# Fitting a nanobody to a helical site on a DUF2383 protein

A surface that mixes hydrocarbon with charge poses a chemical problem: a binder must cover the nonpolar groups while leaving the polar ones either partnered or in water. The largely helical site considered here, on a DUF2383 domain-containing protein from Cupriavidus, has such a mixture.

Target sequence: MLAALGDLAALCGQALEAASVSAADPQLRALLIHRANLQRRAAADLSQRAAGAPGAAPQGDGAAHRERPGDTPLQLACRRAGRSVAACGALLRGELDDPMLRPWLIRYYHEAADLLRVLEQLTREQYPATTRRSPSRPTVNRPLPHR

Starting nanobody: QVQLQESGGGLVQAGGSLRLSCAASGNVFSIYATGWYRQAPGKERELVASILRNGVILYADSVKGRFTISRDNAKNTVYLQMNSLKPEDTAVYYCAAAVGRRTLRQLLYPEGYDYWGQGTQVTVSS

Computed backbone of the complex, before any changes:
């Protein structure tokens, strides 16, 4: 389970980096690159922790992976972040051998959940839903501080 | 129309903590997002953190892991908990509110916000 979470974090980081390459907005690009780096660090940490533990084979879940040709890097990152949140939650409900692992998993869970919320919002904005009923028209009002 | 009142700034040693508060009044139900910006002397105003009505949170890279934004809907107040403060965090911190729907891209820029507080000084000494 720990190694599988590490693989999901690494795959999420790869998709975030790919999404950053296609992002035209410089602040959005920087946000995506930073989140990719955080996922890569988490993957490395998880890989180190898994190497020191007795290897339990990850539970296979290929049916839950519905990756299709044509998915954008942003959509892939969103799906992989969702799987990371679910996998991390499952680990936190179970017994943990390393007493320092639980605090680390709690921090990662919150980071992955925050990331997922950001990615879900970005996907809704950039990949229009065919059935969404939402007053989503952006309104930009300039502040007039010197008036 | 929305009024924002910041509080909680001050002088703190490096490594220390502060909690900023932004109390909103007026037409608070129209607020789509509330955020914190900061401006150091000679620099442009930059995003620190923002929280949307639906709970989505944005952080600047420079503060992620050290700062936490939160909201108390009963008090119409947004908080910024700042931990592990560094001298480069020294700035005037402004609360800002966006009225009406915005994209995440718009909320990364000060132009995406309609109302601003007067600012509160945060000074981190080395």
């Amino acid at each position: 389970m720990l190694a599988a979470l590490g693989d999901l974090a690494a795959l999420c980081g790869q998709a975030l980096e790919a999404a950053s390459v296609s992002a035209a907005d410089p602040q959005l690009r920087a946000l995506l690159i930073h989140r990719a780096n955080l996922q890569r660090r988490a993957a490395a940490d998880l890989s180190q922790r898994a190497a020191g533990a007795p290897g339990a084979a990850p539970q296979g879940d290929g049916a839950a992976h519905r990756e299709r040709p044509g998915d954008t890097p942003l959509q892939l990152a969103c799906r992989r972040a969702g799987r990371s949140v679910a996998a991390c939650g499952a680990l936190l409900r179970g017994e943990l051998d390393d007493p320092m692992l639980r605090p680390w998993l709690i921090r990662y869970y919150h980071e992955a959940a925050d990331l997922l919320r950001v990615l879900e919002q970005l996907t809704r904005e950039q990949y229009p839903a065919t059935t969404r009923r939402s007053p989503s028209r952006p309104t930009v009002n300039r502040p007039l501080p010197h008036r | 129309q929305v009024q924002l009142q910041e509080s909680g700034g001050g002088l703190v040693q490096a490594g220390g903590s502060l909690r900023l508060s932004c109390a909103a009044s007026g037409n608070v139900f129209s607020i789509y997002a509330t955020g914190w910006y900061r401006q150091a002397p000679g620099k442009e105003r930059e995003l620190v953190a923002s929280i949307l009505r639906n709970g989505v949170i944005l952080y600047a890279d420079s503060v992620k892991g050290r700062f936490t934004i939160s909201r108390d809907n009963a008090k119409n107040t947004v908080y910024l908990q700042m931990n592990s403060l560094k001298p480069e965090d020294t700035a005037v911190y402004y609360c800002a509110a966006a009225v009406g729907r915005r994209t995440l891209r718009q909320l990364l820029y000060p132009e995406g916000y309609d109302y601003w507080g007067q600012g509160t000084q945060v000074t981190v000494s080395s």

All structures and binding outcomes here are computer predictions, not measurements. Residues are numbered sequentially along each chain, without an antibody numbering scheme. Each variant is built on and compared with the current lead, the best design so far.

1. D114N, in the binder's CDR3 loop, is predicted to boost binding greatly and becomes the current lead. The starting nanobody cannot be placed reliably on the target, whereas this variant can. Yet binder Asn114 makes no lasting target contact, so direct interactions do not explain the gain. Removing a negative charge may ease the approach to the site's acidic residues or alter the loop's shape.

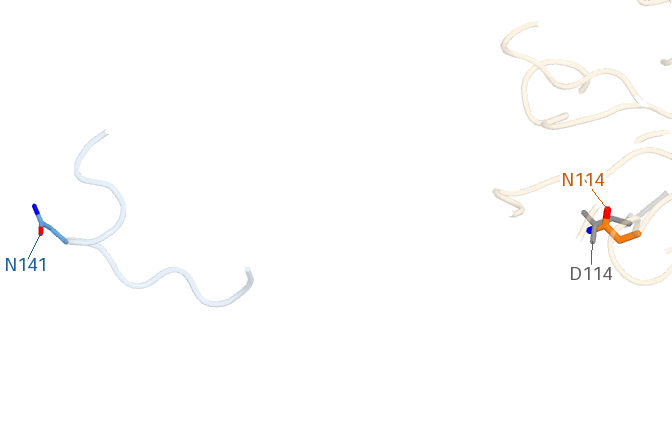
D114N with target Asn141, showing the old side chain in gray, the new one in orange and the target in blue. In every panel, a dashed line is a polar contact in that particular model; a bond that most other predictions lack is treated as absent in the text.

2. I57T in CDR2, with T103S and L104A in CDR3, comes out far behind in the prediction and is discarded. In the current lead, Ile57 grazes target Asp114 and Val118, Thr103 rests on target Glu125, and Leu104 lies against target Gln121 and Leu122 while its backbone hydrogen-bonds to Glu125. The variant has no dependable binding mode. All three side chains shrink, so lost packing is plausible, but no single mutation can be blamed.

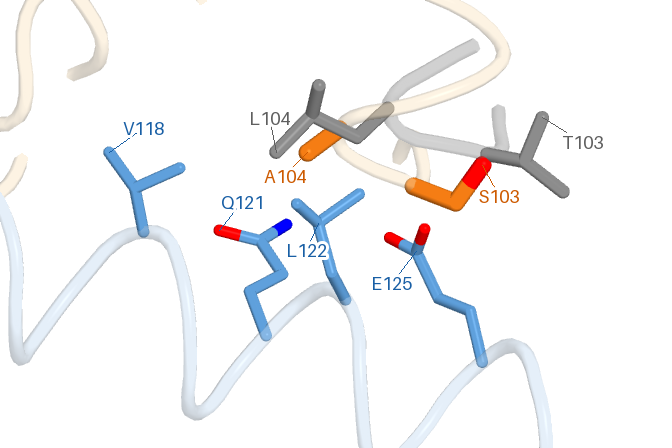
L104A and T103S beside target Val118, Gln121, Leu122 and Glu125.

3. T103S with L104V is predicted to be neutral, and the current lead stands. Binder Ser103 only brushes target Glu125, but Val104 preserves leucine's contacts and the backbone hydrogen bond. Elsewhere, binder Leu58 meets target Val118, while binder Lys64 loses its salt bridge to target Asp114. Since serine is tolerated here, the previous loss more likely involves L104A or I57T.

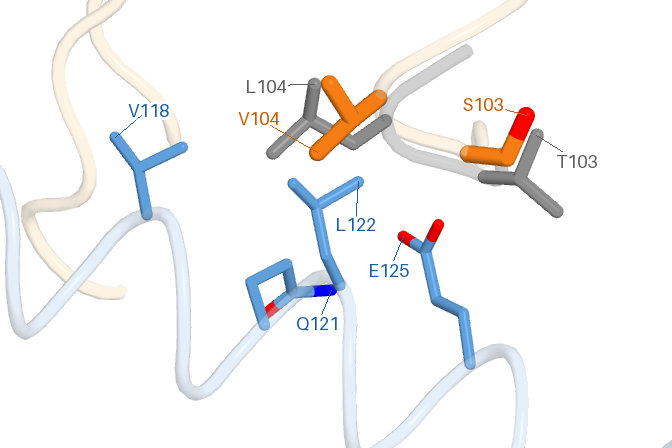
L104V and T103S beside target Val118, Gln121, Leu122 and Glu125.

4. Y32V, G55K and L108P, one in each CDR, together score far below the current lead, leaving no reliable complex. Binder Tyr32 and Gly55 only skim target Gln121 and Arg117, respectively, whereas Leu108 nestles against target Gln27 and Leu28. Proline could sacrifice that packing and constrain the loop, and lysine brings positive charge near an arginine. Their effects cannot be separated.

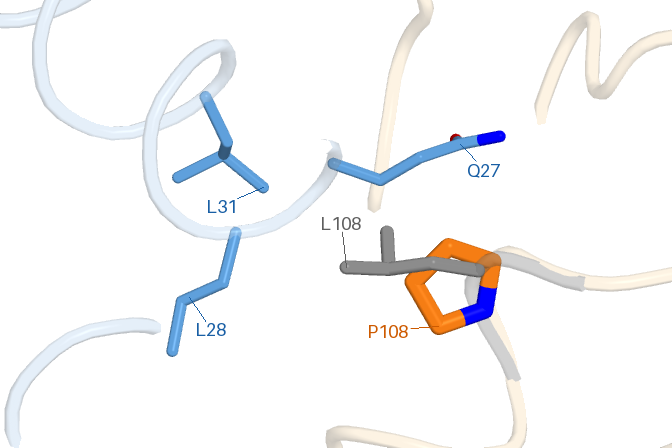
L108P laid onto the earlier design's pose, with target Gln27, Leu28 and Leu31.

5. V56I in CDR2, with R102N and R105K in CDR3, is predicted to be strongly deleterious and is dropped. In the current lead, Val56 sits against target Arg117 and Val118, Arg102 grazes target Glu125, and Arg105 forms a salt bridge with target Asp25. The variant finds no convincing placement, although two of its mutations are conservative. Isoleucine might crowd the helix, or replacing the arginines might disturb CDR3, but the cause remains open.

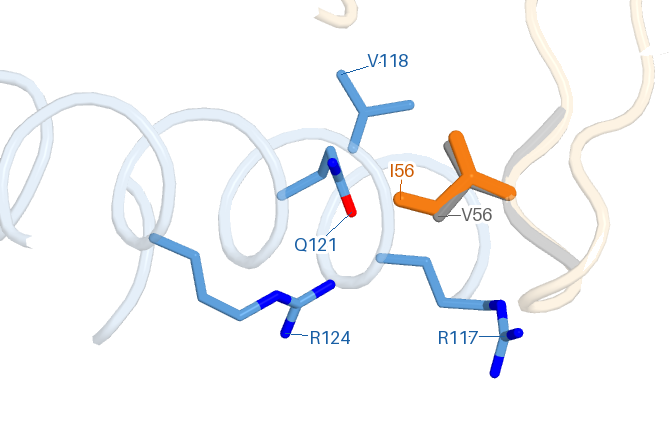
V56I laid onto the earlier design's pose, with target Arg117, Val118, Gln121 and Arg124.

6. I57R and Y59N in CDR2, with L104V, come out ahead in the prediction, and all three are carried forward. Binder Arg57, like isoleucine, only brushes target Asp114 and Val118. Asn59 gains a light touch on target His34, and Val104 adds packing against target Glu125. Elsewhere, binder Leu52 and Leu58 settle against target Gln121 and Val118, respectively, and framework Asp61 hydrogen-bonds to target His34. Binder Lys64 loses its salt bridge but also escapes the like charge of target Arg35. L104V brings no gain alongside T103S, which hints that the CDR2 mutations help, perhaps by reseating their neighbors.

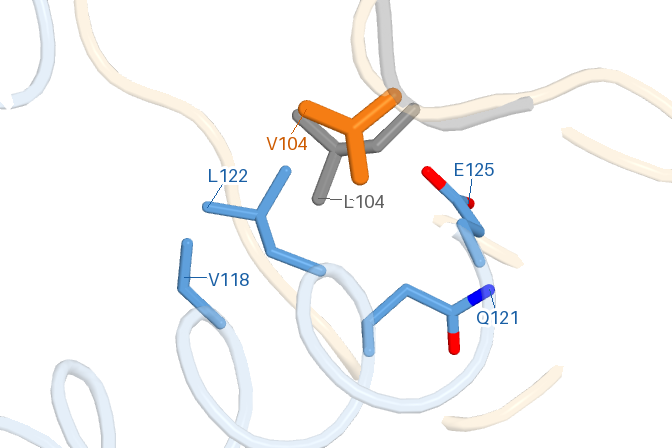
L104V among target Val118, Gln121, Leu122 and Glu125.

7. With R57Y, the nanobody is predicted to bind far more weakly, so arginine stays. Binder Arg57 has only marginal contact with target Asp114 and Val118, yet replacing it leaves no well-defined complex. Those light contacts hardly account for so large an effect. A rigid aromatic ring may fit poorly where a flexible, positive side chain lies near an aspartate.

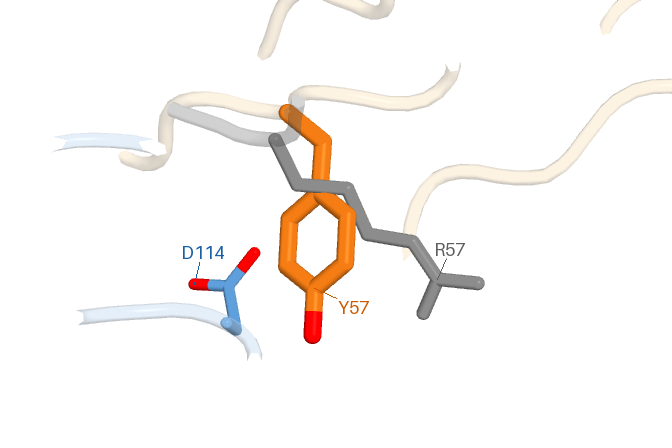
R57Y near target Asp114.

8. G55E, in CDR2, is predicted to diminish binding and is not kept. Binder Glu55 merely grazes target Arg117, as glycine does, and forms no salt bridge despite the opposite charges. The nanobody shifts: its Leu58 gains contact with target Leu31, but Leu52 leaves target Gln121 and Arg105 loses its salt bridge to target Asp25. Glycine may permit a loop shape that glutamate disfavors.

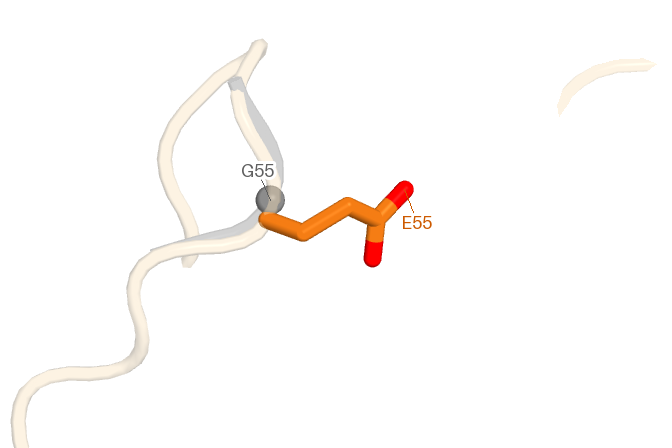
G55E, with no target residue close enough to be drawn.

9. R105T with E111K, both in CDR3, scores above the current lead and replaces it. Binder Thr105 still rests against target Asp25 but gives up the salt bridge, and position 111 has no steady target contact before or after. The contacts at these positions therefore do not explain the gain. Together the mutations make the binder more positive, as D114N does, which might suit the site's acidic groups, though neither is tested alone.

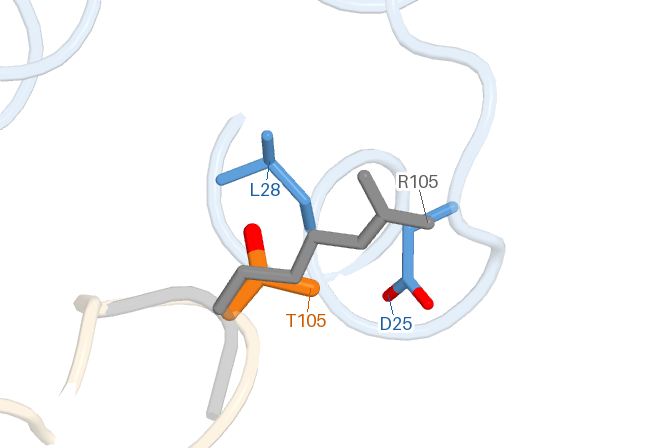
R105T beside target Asp25 and Leu28.

10. R57G comes out behind in the prediction and is set aside. In the current lead, binder Arg57 now forms a salt bridge with target Asp114. Glycine loses it and only skims target Val118, and a new hydrogen bond from binder Tyr32 to target Gln121 apparently does not compensate. The charge pair seems useful, and the heavier penalty for tyrosine in the earlier lead suggests that shape matters too.

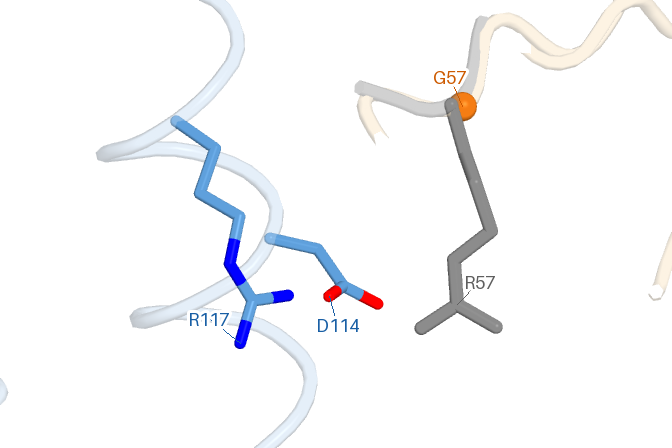
R57G near target Asp114 and Arg117.

11. T105H is predicted to be deleterious, so threonine remains. Binder His105 keeps the packing against target Asp25 and adds a hydrogen bond to it, which leaves the loss unexplained by contacts. The ring may cost more to accommodate or strip of water than the new bond repays.

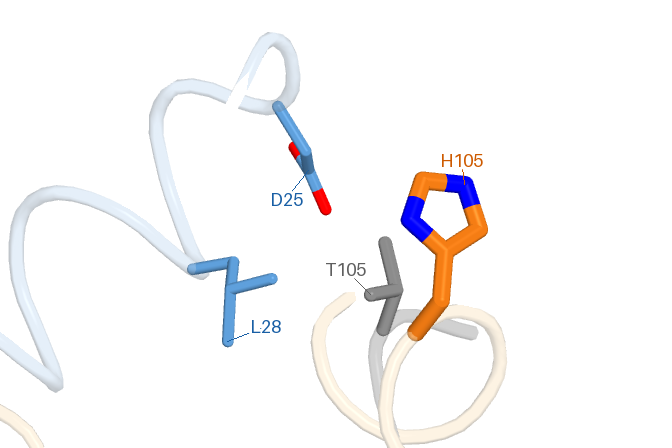
T105H beside target Asp25 and Leu28.

12. V104W with L108F is predicted to diminish binding sharply, and the current lead is unchanged. Binder Val104 fits against target Gln121, Leu122 and Glu125, while Leu108 covers target Gln27, Leu28 and Leu31. With both enlarged to aromatics, the nanobody has no reliable placement. The new residues are still hydrophobic, so excess bulk at one or both positions is a reasonable inference.

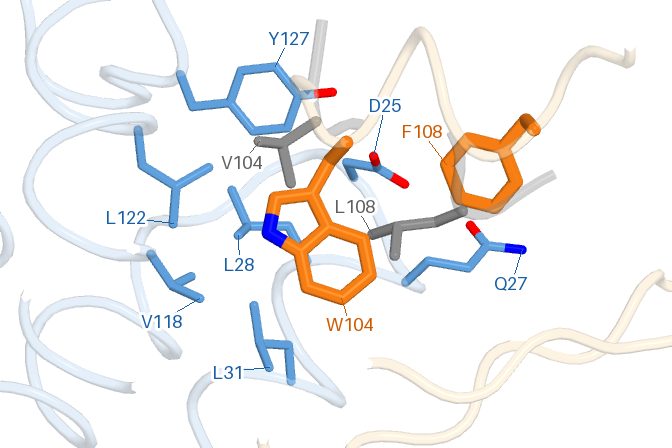
V104W and L108F with target residues including Gln27, Leu28, Leu31, Val118 and Leu122.

13. R57Y, T103R and V104H together score far below the current lead and are discarded. They alter the binder's salt bridge to target Asp114 and both residues packed against target Glu125, and no credible complex emerges. Arginine at 103 could in principle pair with that glutamate, but it brings no rescue. R57Y alone causes a large predicted loss in the earlier lead, so little can be concluded about the other two.

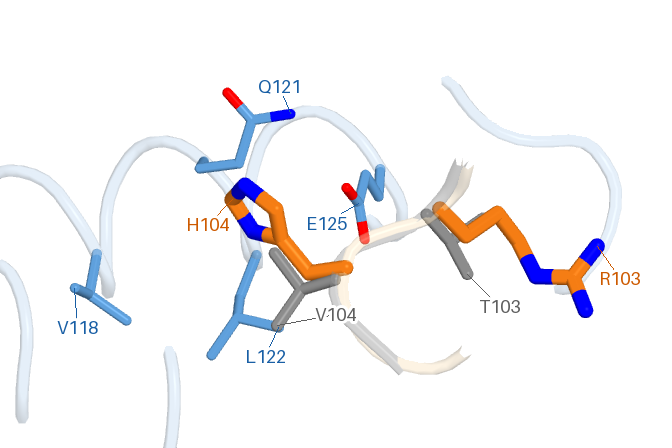
V104H and T103R laid onto the earlier design's pose, with target Val118, Gln121, Leu122 and Glu125.

14. The variant carrying Y32G, N54Y and Y109L is predicted to bind much more weakly and is dropped. In the current lead, Tyr32 brushes target Gln121, CDR2's Asn54 hydrogen-bonds to that glutamine, and CDR3's Tyr109 lies against target Asp25 and Gln27, hydrogen-bonding to the aspartate. The variant's placement is uncertain. Leucine lacks a hydroxyl and tyrosine reaches much farther than asparagine, so either hydrogen bond could be lost, while glycine may loosen CDR1.

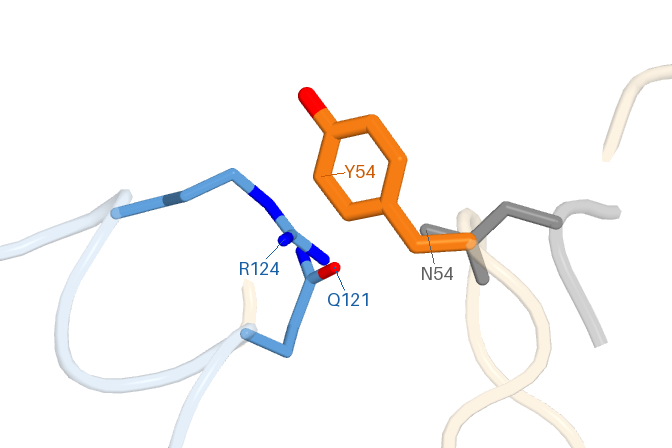
N54Y laid onto the earlier design's pose, with target Gln121 and Arg124.

15. L52G, L108N and Y109W come out far behind in the prediction and are not adopted. Glycine removes the binder side chain resting on target Gln121, asparagine puts a polar group where leucine meets target Leu28 and Leu31, and tryptophan replaces target Asp25's tyrosine partner with a larger ring system. Any of these could explain why no dependable binding mode remains.

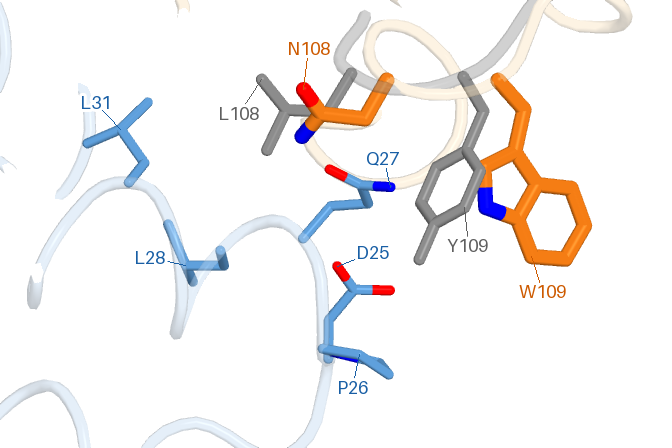
Y109W and L108N laid onto the earlier design's pose, with target Asp25, Pro26, Gln27, Leu28 and Leu31.

The best design overall is variant 9, which carries I57R, Y59N, L104V, R105T, E111K and D114N. It has a confidently modelled interface and is predicted to bind far more tightly than the starting nanobody.

Final sequence: QVQLQESGGGLVQAGGSLRLSCAASGNVFSIYATGWYRQAPGKERELVASILRNGVRLNADSVKGRFTISRDNAKNTVYLQMNSLKPEDTAVYYCAAAVGRRTVTQLLYPKGYNYWGQGTQVTVSS

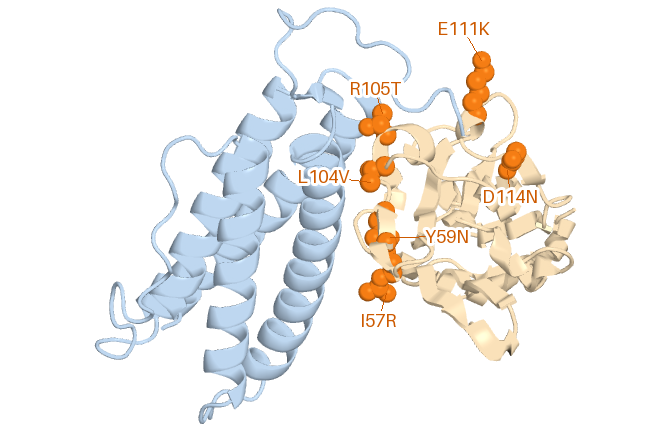
The whole final complex, with the target pale blue, the binder pale orange and side chains that differ from the start as orange spheres.

The predictions favor a binder that combines aliphatic packing with well-placed polar partners. In CDR2, Leu52, Val56 and Leu58 cover the target helix around Arg117, Val118 and Gln121. Nearby, the binder's positive Arg57 pairs with target Asp114, its Asn54 hydrogen-bonds to target Gln121, and framework Asp61 does the same with target His34.

In CDR3, they favor valine or leucine at 104 against target Gln121 and Leu122, with a backbone hydrogen bond to Glu125 and a small hydroxyl residue at 103. Binder Leu108 covers target Leu28 and Leu31, while Thr105 and Tyr109 meet target Asp25. Removing acidic residues from the noncontacting part of this loop also accompanies predicted gains.

The clearest things to avoid in the binder are tyrosine or glycine at 57, glutamate at 55 and histidine at 105, each tested alone. Alanine or aromatic rings at 104, and the replacements tried at 52, 54, 56, 108 and 109, appear only in unfavorable combinations, so the case against each is less certain.